# Fitting a minibinder to a spore germination protein

A site that mixes hydrophobic side chains, charged groups and exposed backbone poses a chemical problem: a binder must cover the oily parts while replacing the hydrogen bonds that polar groups would otherwise make with water. Here the site belongs to the Ger(x)C family spore germination C-terminal domain-containing protein of Clostridium thermarum.

Target sequence: MPDPVWDSKKATVEILSVKTKIKTAVEEDQPKYTVDTSIIANMTEIQDKVYEITPQYWTDVENQLRKVMATLIKDTIKKAQNQYQSDIFGFCEDLRIKNPKLWKQTIENWDDVFKACPVDVNVKVILKRPSIIKQPLKIREKGDL

Starting minibinder, 78 residues: GKASKNLNYLLFALLAGSPSTIDFGPDLSKKERKKQAKKLKKNARKYLKKHPEVVEKLKKKFPKFDDKFMDLFDDILA

Backbone model:
Amino acid sequence: MPDPVWDSKKATVEILSVKTKIKTAVEEDQPKYTVDTSIIANMTEIQDKVYEITPQYWTDVENQLRKVMATLIKDTIKKAQNQYQSDIFGFCEDLRIKNPKLWKQTIENWDDVFKACPVDVNVKVILKRPSIIKQPLKIREKGDL
Amino acid sequence: GKASKNLNYLLFALLAGSPSTIDFGPDLSKKERKKQAKKLKKNARKYLKKHPEVVEKLKKKFPKFDDKFMDLFDDILA
Repeated sequence: MPDPVWDSKKATVEILSVKTKIKTAVEEDQPKYTVDTSIIANMTEIQDKVYEITPQYWTDVENQLRKVMATLIKDTIKKAQNQYQSDIFGFCEDLRIKNPKLWKQTIENWDDVFKACPVDVNVKVILKRPSIIKQPLKIREKGDL
Repeated sequence: GKASKNLNYLLFALLAGSPSTIDFGPDLSKKERKKQAKKLKKNARKYLKKHPEVVEKLKKKFPKFDDKFMDLFDDILA
């Protein structure tokens, strides 16, 4: 597809679903967490200069949203660890269920343990494809009425 | 578990509660991607100011939720 105007486009997205699962592991007597977040989003507006949406365009939008969301989630958790030094999400409860023995060993100084825990963040984005018959925004408005 | 539900509710309330404009394309520099992340944070703050009922639910789930809690997004802008 030879149209260079396509590559400079903006897209407006609406987050429809955010589902997060946290996996708890223990390695060398240290808790480790993996945060897997799945996001379903809808494209609500495309710039007027985009005449055709290709599979590559959808992939580019999904990858950018994935990267931005992964950074946001990582930074949210890092701030809880570093600035608040407080387990505001309840990661401690997940450890208690997974490994009660380690939980008993760490509960007295949990905030220090939580601050040091490795947390891996993985994000998956599914950008829903609108009908090609209508503009996405017009389709959503009619469907919602 | 409990942490999954709490994080999921927070992320949905802050990120999925309103449409956000995000610039996409293969030519976006790292600087432009950081600018888009900053715009996303600004939209989330604007949404929460307009929706105090969502803020009240967040305060019930996260007793320390306040304007200082919103600073969790500041590092995206750096």

Every structure and binding outcome here comes from a computer model's assessment of the interface, and none is measured.

The binder's first helix lies against target Val18, Thr20 and Phe89, its short strand pairs with the target backbone from Lys9 to Val13, and its fourth helix reaches target Tyr84. Each candidate is made from and compared with the baseline, the best design so far. Substitutions and numbered positions always refer to the binder.

## 1. What do L7V, N8Q, D27E and L72Q do?

Binder Leu7 rests on target Phe89, binder Asn8 hydrogen-bonds to target Thr20, and binder Leu72 touches target Thr76, Lys79 and Tyr84. Position 27 has no lasting contact.

Computed binding is about the same, so the baseline stays. In a shifted pose, binder Val7 adds target Thr20 and Ile22, while the glutamines at positions 8 and 72 bond to the target's Val18 backbone and Ser86, respectively. Gains may offset contacts lost at the binder's N-terminus.

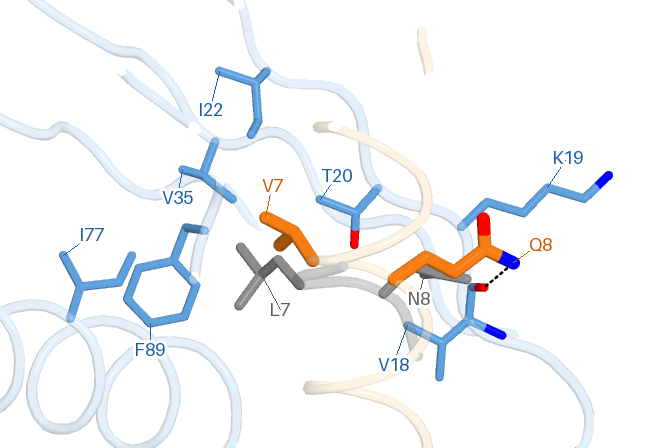
N8Q and L7V near target Val18, Thr20 and Phe89, with old side chains gray, new ones orange and target residues blue. Dashes in these pictures mark polar contacts in a single prediction; only those that persist from model to model count as bonds in the text.

## 2. How does K2L fare?

Binder Lys2, at the start of the first helix, lies against target Glu93.

The candidate is predicted to bind better and becomes the baseline. Leucine keeps that contact, adds target Gly90 and hydrogen-bonds through its backbone to target Asp94. Despite the nearby acids, lysine forms no salt bridge in the starting model, so a compact nonpolar side chain may simply seat the helix better.

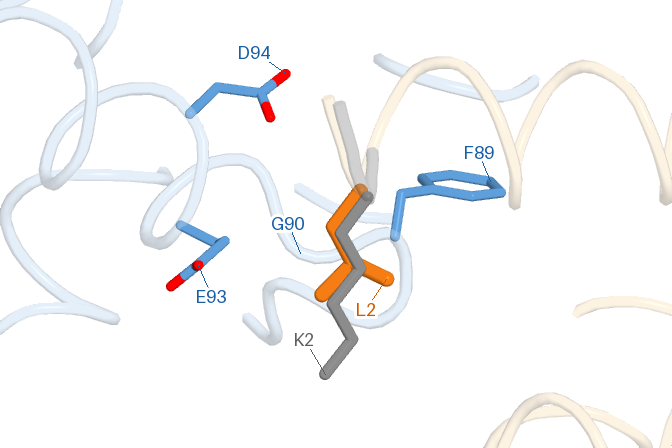
K2L beside target Gly90, Glu93 and Asp94.

## 3. What follows from L10I, D23F, P26Q and F69Y?

Binder Leu10 and Phe69 touch target Phe89 and Ile88, respectively. In the binder's strand, Asp23 grazes target Lys10, while position 26 has no steady partner.

Computed binding goes down, and the baseline stands. Positions 10 and 69 keep their partners and the new phenylalanine leans on target Lys10, but binder Asp71 loses target Tyr84. That loss, or removing an acid near lysines, may contribute.

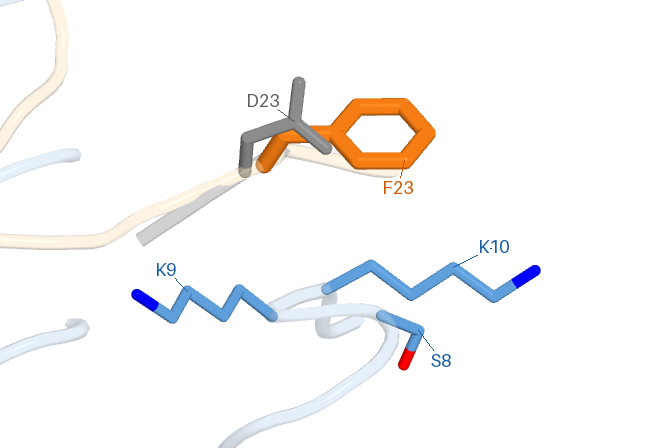
D23F near target Lys9 and Lys10.

## 4. What is the effect of F24T, Q36Y and D71S?

Binder Phe24 spreads from the strand across target residues including Tyr57, Asp60, Val61 and Gln64. Binder Gln36 touches target Val68, and binder Asp71 contacts target Tyr84.

The set is computed to be unfavorable and is dropped. Threonine preserves the backbone pairing but no longer covers target Asp60 or Gln64, and serine hardly reaches target Tyr84. Reduced packing at both places is a plausible cause.

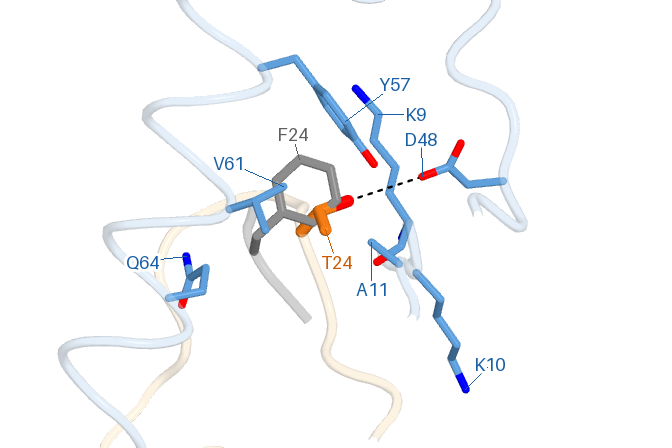
F24T among target Lys9, Tyr57 and Val61.

## 5. How do L15F, R33L, A37L and F62Y affect the interface?

Binder Leu15 touches target Ile15 and Met69. On the binder's second helix, Arg33 sits by the like-charged target Lys67, and Ala37 meets target Leu72. Position 62 has no steady contact.

Predicted binding is essentially unchanged, and the baseline is kept. Position 15 adds target Leu72, position 33 adds target Val68 and Thr71, and position 37 keeps its partner. Extra packing and removal of a like charge look helpful, so the contacts do not readily explain the tie.

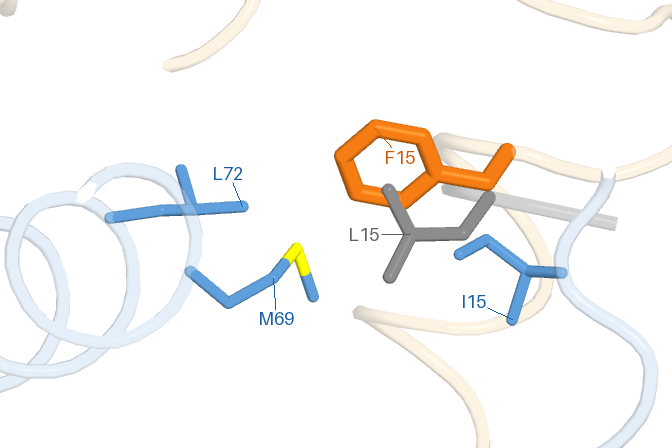
L15F with target Ile15, Met69 and Leu72.

## 6. What happens with F12D, D23T, L28I and L40M?

Binder Phe12 and Asp23 only brush the target, near its Val18 and Lys10. Binder Leu28 and Leu40 rest on target Gln64 and Met69, respectively.

This candidate is predicted to bind worse and is set aside. The pose moves: binder Thr23 bonds to target Thr12, binder Ile28 switches to target Lys10, and binder Met40 finds no lasting partner. The lost helix contacts, or an acid beside nonpolar target Val18, could be responsible.

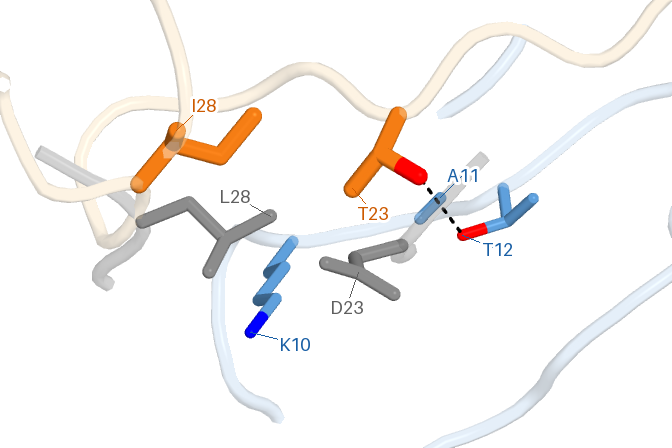
D23T and L28I near target Lys10 and Thr12, with the old binder overlaid on the new pose.

## 7. What do F24N, A37S, K68L and D75N change?

Binder Phe24 covers the patch around target Val61, and binder Ala37 touches target Leu72. In the binder's fourth helix, Lys68 skims target Tyr84, while Asp75 forms a salt bridge with target Lys79 and hydrogen bonds with target Gln83 and Tyr84.

Computed binding falls, leaving the baseline in place. Binder Leu68 gains packing, but binder Asn24 covers less surface and binder Asn75 loses the salt bridge and hydrogen bonds. These losses probably outweigh the gain.

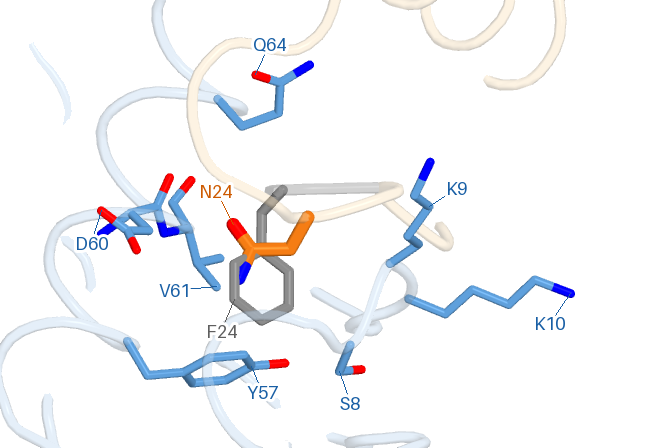
F24N beside target Lys9, Asp60 and Val61.

## 8. How do N8M, L28A and Q36R fare?

Binder Asn8 hydrogen-bonds to the target backbone at Val18 and Thr20. Binder Leu28 and Gln36 touch target Gln64 and Val68, respectively.

The candidate is predicted to bind far worse and is discarded. The model cannot place it reliably, so its contacts are unknown. Methionine cannot reproduce the amide's hydrogen bonds, and arginine may bring positive charge near target Lys67, but neither explanation is tested alone.

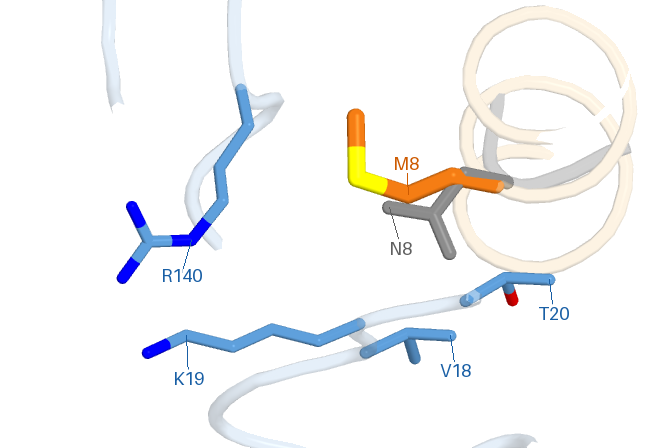
N8M with target Val18, Lys19 and Thr20.

## 9. What comes of F24L, L28S, L72E and I76T?

Binder Phe24 and Leu28 share target Gln64. Binder Leu72 sits among target Lys79, Tyr84, Ile88 and Phe89, and binder Ile76 touches target Thr76.

Together these are computed to be unfavorable, and none is kept. Binder Leu24 still reaches target Val61 but lacks the backbone bond to target Lys9. Binder Glu72 retains only target Tyr84, suggesting that charge suits this largely nonpolar patch poorly.

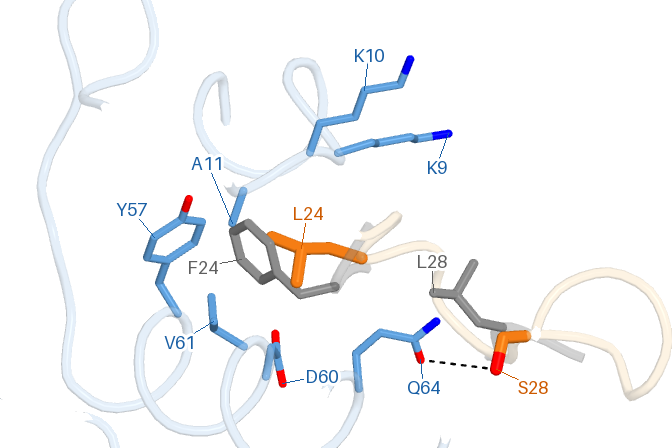
F24L and L28S near target Tyr57, Val61 and Gln64.

## 10. What do P19F, S20L and P26W do in the loops?

Binder Pro19 lightly touches target Thr12, binder Ser20 pairs its backbone with target Val13, and binder Pro26 has no steady partner.

Computed binding goes down, so the baseline holds. The pairing survives, phenylalanine reaches target Thr12, Glu14 and Thr44, and tryptophan finds target Trp6. Contacts with target Ile22 and Tyr84 are lost elsewhere, and removing both prolines may loosen the loops.

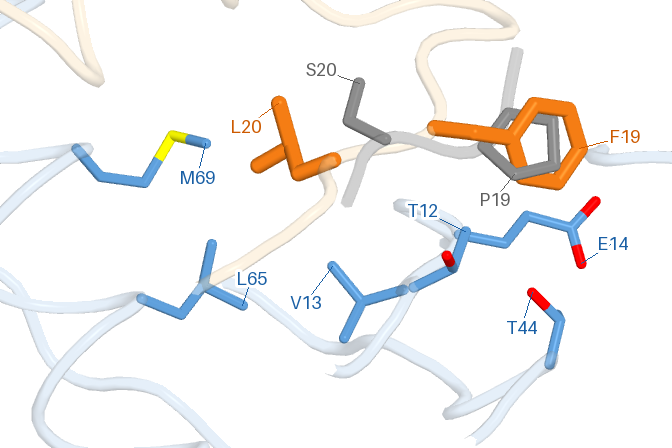
S20L and P19F near target Thr12, Val13 and Glu14.

## 11. What is the result of L10D, S20Q and R33K?

Binder Leu10 lies on target Phe89, binder Ser20 pairs with target Val13, and binder Arg33 neighbors target Lys67.

Predicted binding drops sharply, and the candidate is abandoned. No dependable pose emerges. Lysine preserves the charge and glutamine can still pair through its backbone, so aspartate against an aromatic ring is the likeliest suspect, though unproven.

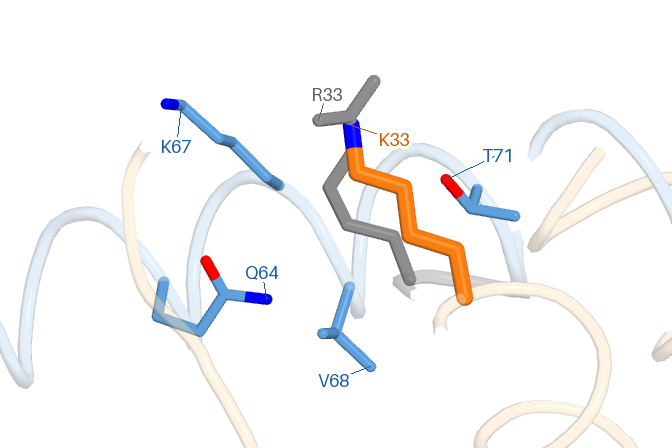
R33K near target Gln64 and Lys67, with the variant overlaid on the earlier design's pose.

## 12. How does A37W affect the second helix?

Binder Ala37 presents its methyl group to target Leu72.

This single substitution is computed to be unfavorable, and alanine stays. Tryptophan gains no new partner, while binder Lys41 loses its contact with target Leu72. The same loss accompanies leucine in candidate 5 without a net penalty, so the bulk of the rigid ring may be the difficulty.

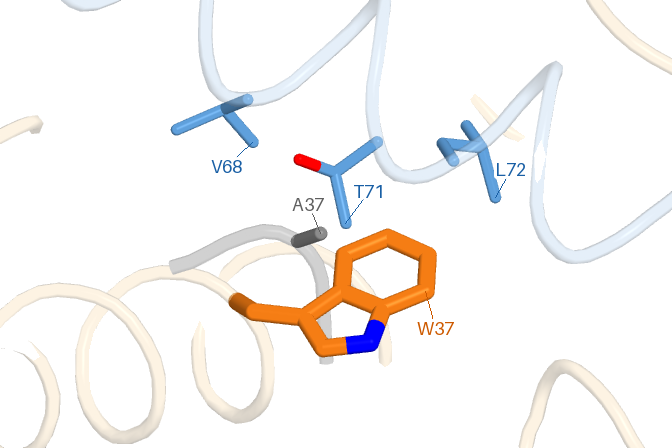
A37W beside target Val68, Thr71 and Leu72.

## 13. What follows from F24L, A37L and F73I?

Binder Phe24 pairs its backbone with target Lys9 and covers target Tyr57 and Val61. Binder Ala37 touches target Leu72, and position 73 has no lasting contact.

Computed binding goes up, and all three substitutions enter the baseline. Binder Leu24 now pairs with target Ala11 and reaches target Val13 and Leu65, indicating that the strand has slid along its partner. Binder Leu37 spans target Val68, Thr71 and Leu72, while position 73 stays out of contact. F24L and A37L each appear earlier without a net gain, so the benefit may depend on their company.

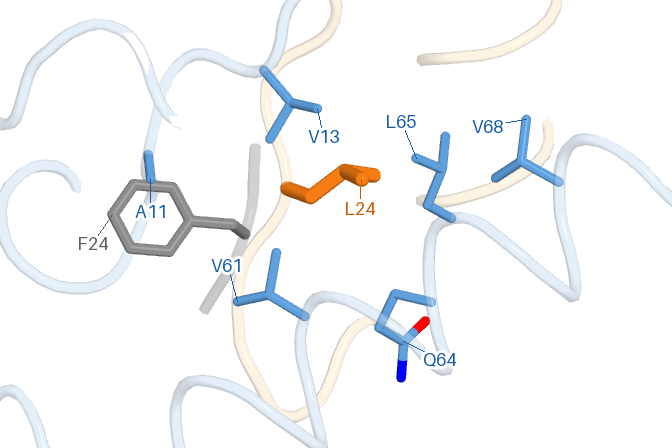
F24L among target Ala11, Val13 and Leu65, with the old binder overlaid on the new pose.

## 14. What does L7F do alone?

Binder Leu7 now touches target Thr20, Ile22 and Phe89.

Computed binding stays about level, so the baseline keeps leucine. The ring additionally reaches target Ile73 and Ile77, but binder Leu11 loses target Ile73 and binder Ala3 loses its backbone bond to target Phe89. The larger side chain seems to trade one set of contacts for another.

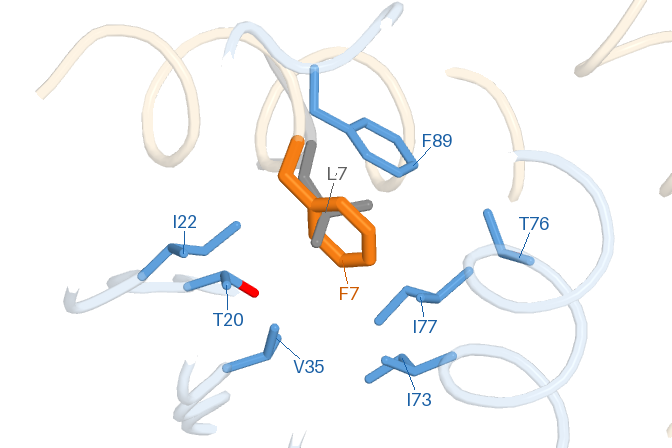
L7F among target Ile22, Ile73, Ile77 and Phe89.

## 15. How do A3I, S4H and L11Y fare?

Binder Ala3 hydrogen-bonds through its backbone to target Phe89 and Asp94, and binder Ser4 bonds to the backbone of target Ile22. Binder Leu11 touches target Val18 and Ile73.

The candidate is predicted to bind worse and is not retained. All three larger side chains find packing partners, but those hydrogen bonds vanish, as does the one from binder Asn6 to target Phe89. Added bulk probably disturbs the seating of the first helix.

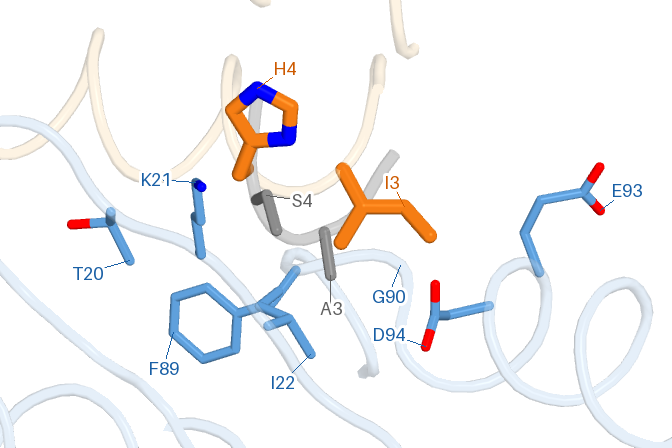
A3I and S4H near target Thr20, Ile22 and Asp94.

## 16. What happens with N6A, L24F and F65Y?

Binder Asn6 hydrogen-bonds to the backbone of target Phe89. Binder Leu24 sits among target Val13, Val61 and Leu65, and binder Phe65 touches target Asp87 and Ile88.

Computed binding declines, and the baseline is unchanged. Alanine cannot make the side-chain hydrogen bond, phenylalanine exchanges target Val61 for Val68, and tyrosine keeps only target Ile88. The missing bond is a plausible cost, although the three effects cannot be separated.

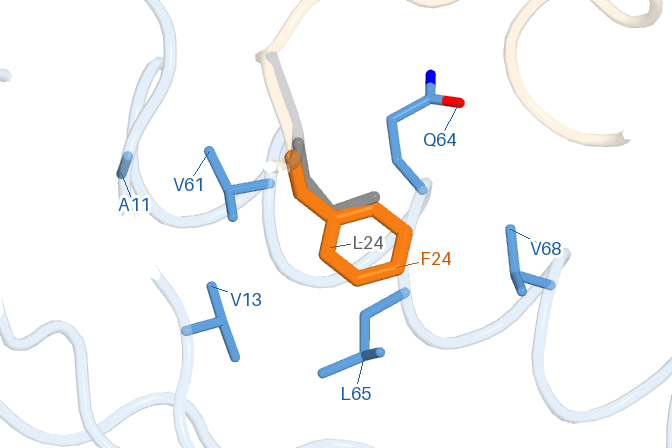
L24F with target Val13, Val61, Leu65 and Val68.

## 17. What is the effect of P26V, D71H and L72A?

Binder Pro26 now rests on target Lys9, Tyr57 and Asp60. Binder Asp71 bonds through its backbone to target Tyr84, and binder Leu72 covers target Tyr84, Ile88 and Phe89.

The set is computed to be strongly unfavorable and is dropped. Valine keeps only target Asp60, histidine scarcely meets target Tyr84, and alanine falls short of target Phe89. Thinning two separate parts of the interface at once may explain the size of the fall.

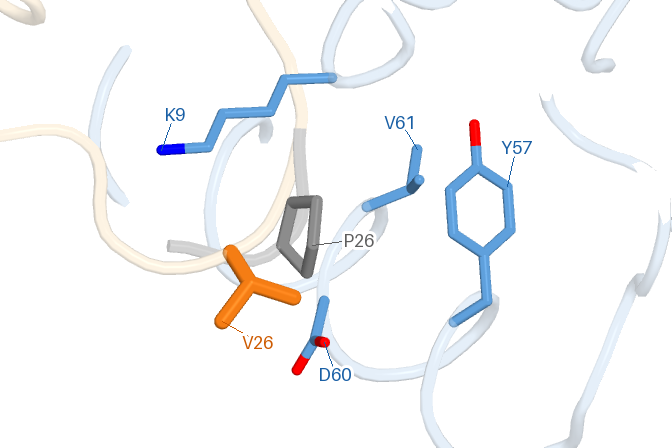
P26V near target Lys9, Tyr57 and Asp60.

## 18. What do L7F, G25A, L28M and D71E change?

Binder Leu7 touches target Thr20, Ile22 and Phe89. In the binder's loop, Gly25 makes only glancing contacts and Leu28 meets target Gln64. Binder Asp71 engages target Tyr84.

This candidate is predicted to bind better and becomes the baseline. Phenylalanine again reaches target Ile73 and Ile77, alanine and methionine both meet target Trp6, and glutamate preserves the contacts with target Tyr84. Since L7F alone is neutral, the gain probably needs the other substitutions, perhaps through their packing against the tryptophan.

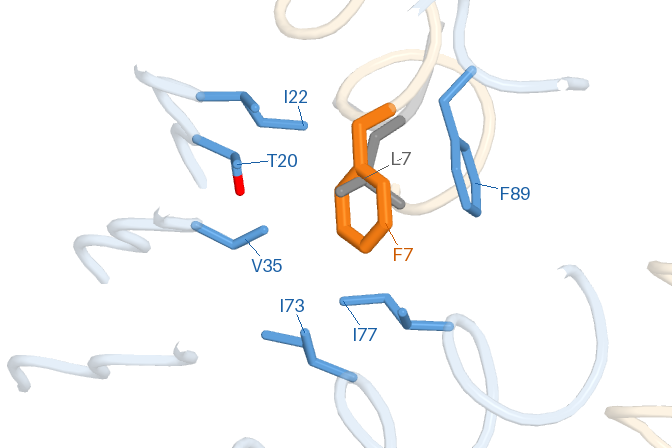
L7F beside target Thr20, Ile73, Ile77 and Phe89.

## The resulting design

Candidate 18 is the best overall. It carries K2L, L7F, F24L, G25A, L28M, A37L, D71E and F73I, and is predicted to bind far better than the start, with a confidently modelled interface.

Final sequence: GLASKNFNYLLFALLAGSPSTIDLAPDMSKKERKKQLKKLKKNARKYLKKHPEVVEKLKKKFPKFDDKFMELIDDILA

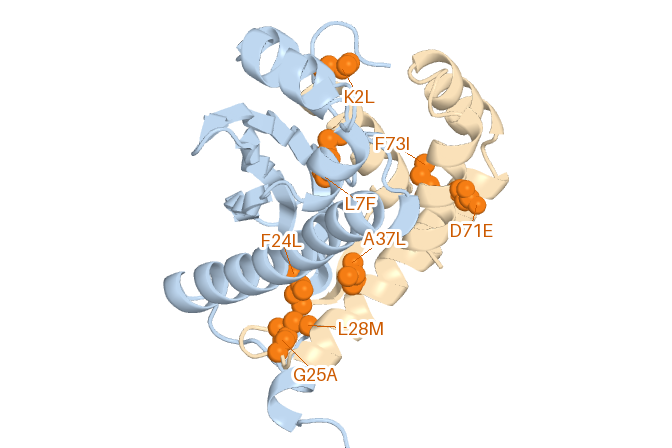
The whole final complex, with the target pale blue, the binder pale orange and side chains that differ from the start as orange spheres.

## What this target wants from a binder

Most substitutions are tested in groups, so preferences at individual positions are inferences. In the first helix, the predictions favor leucine at position 2 and nonpolar side chains at 7, 10 and 11, facing target Phe89, Ile73 and Val18. They also favor small residues at 3 and 4, and asparagines at 6 and 8 that bond to the target backbone.

Further along, the favored design pairs its strand with target Ala11 and Val13 and sets leucines at 24 and 37 against the target helix from Val61 to Leu72. It keeps proline at 26, with nonpolar groups at 25 and 28 beside target Trp6. Around target Tyr84, the predictions favor leucine at 72 and acids at 71 and 75.

They disfavor tryptophan at 37, and combinations that put charge at 10 or 72, place small polar residues at 24, or trade the first helix's hydrogen bonds for bulk.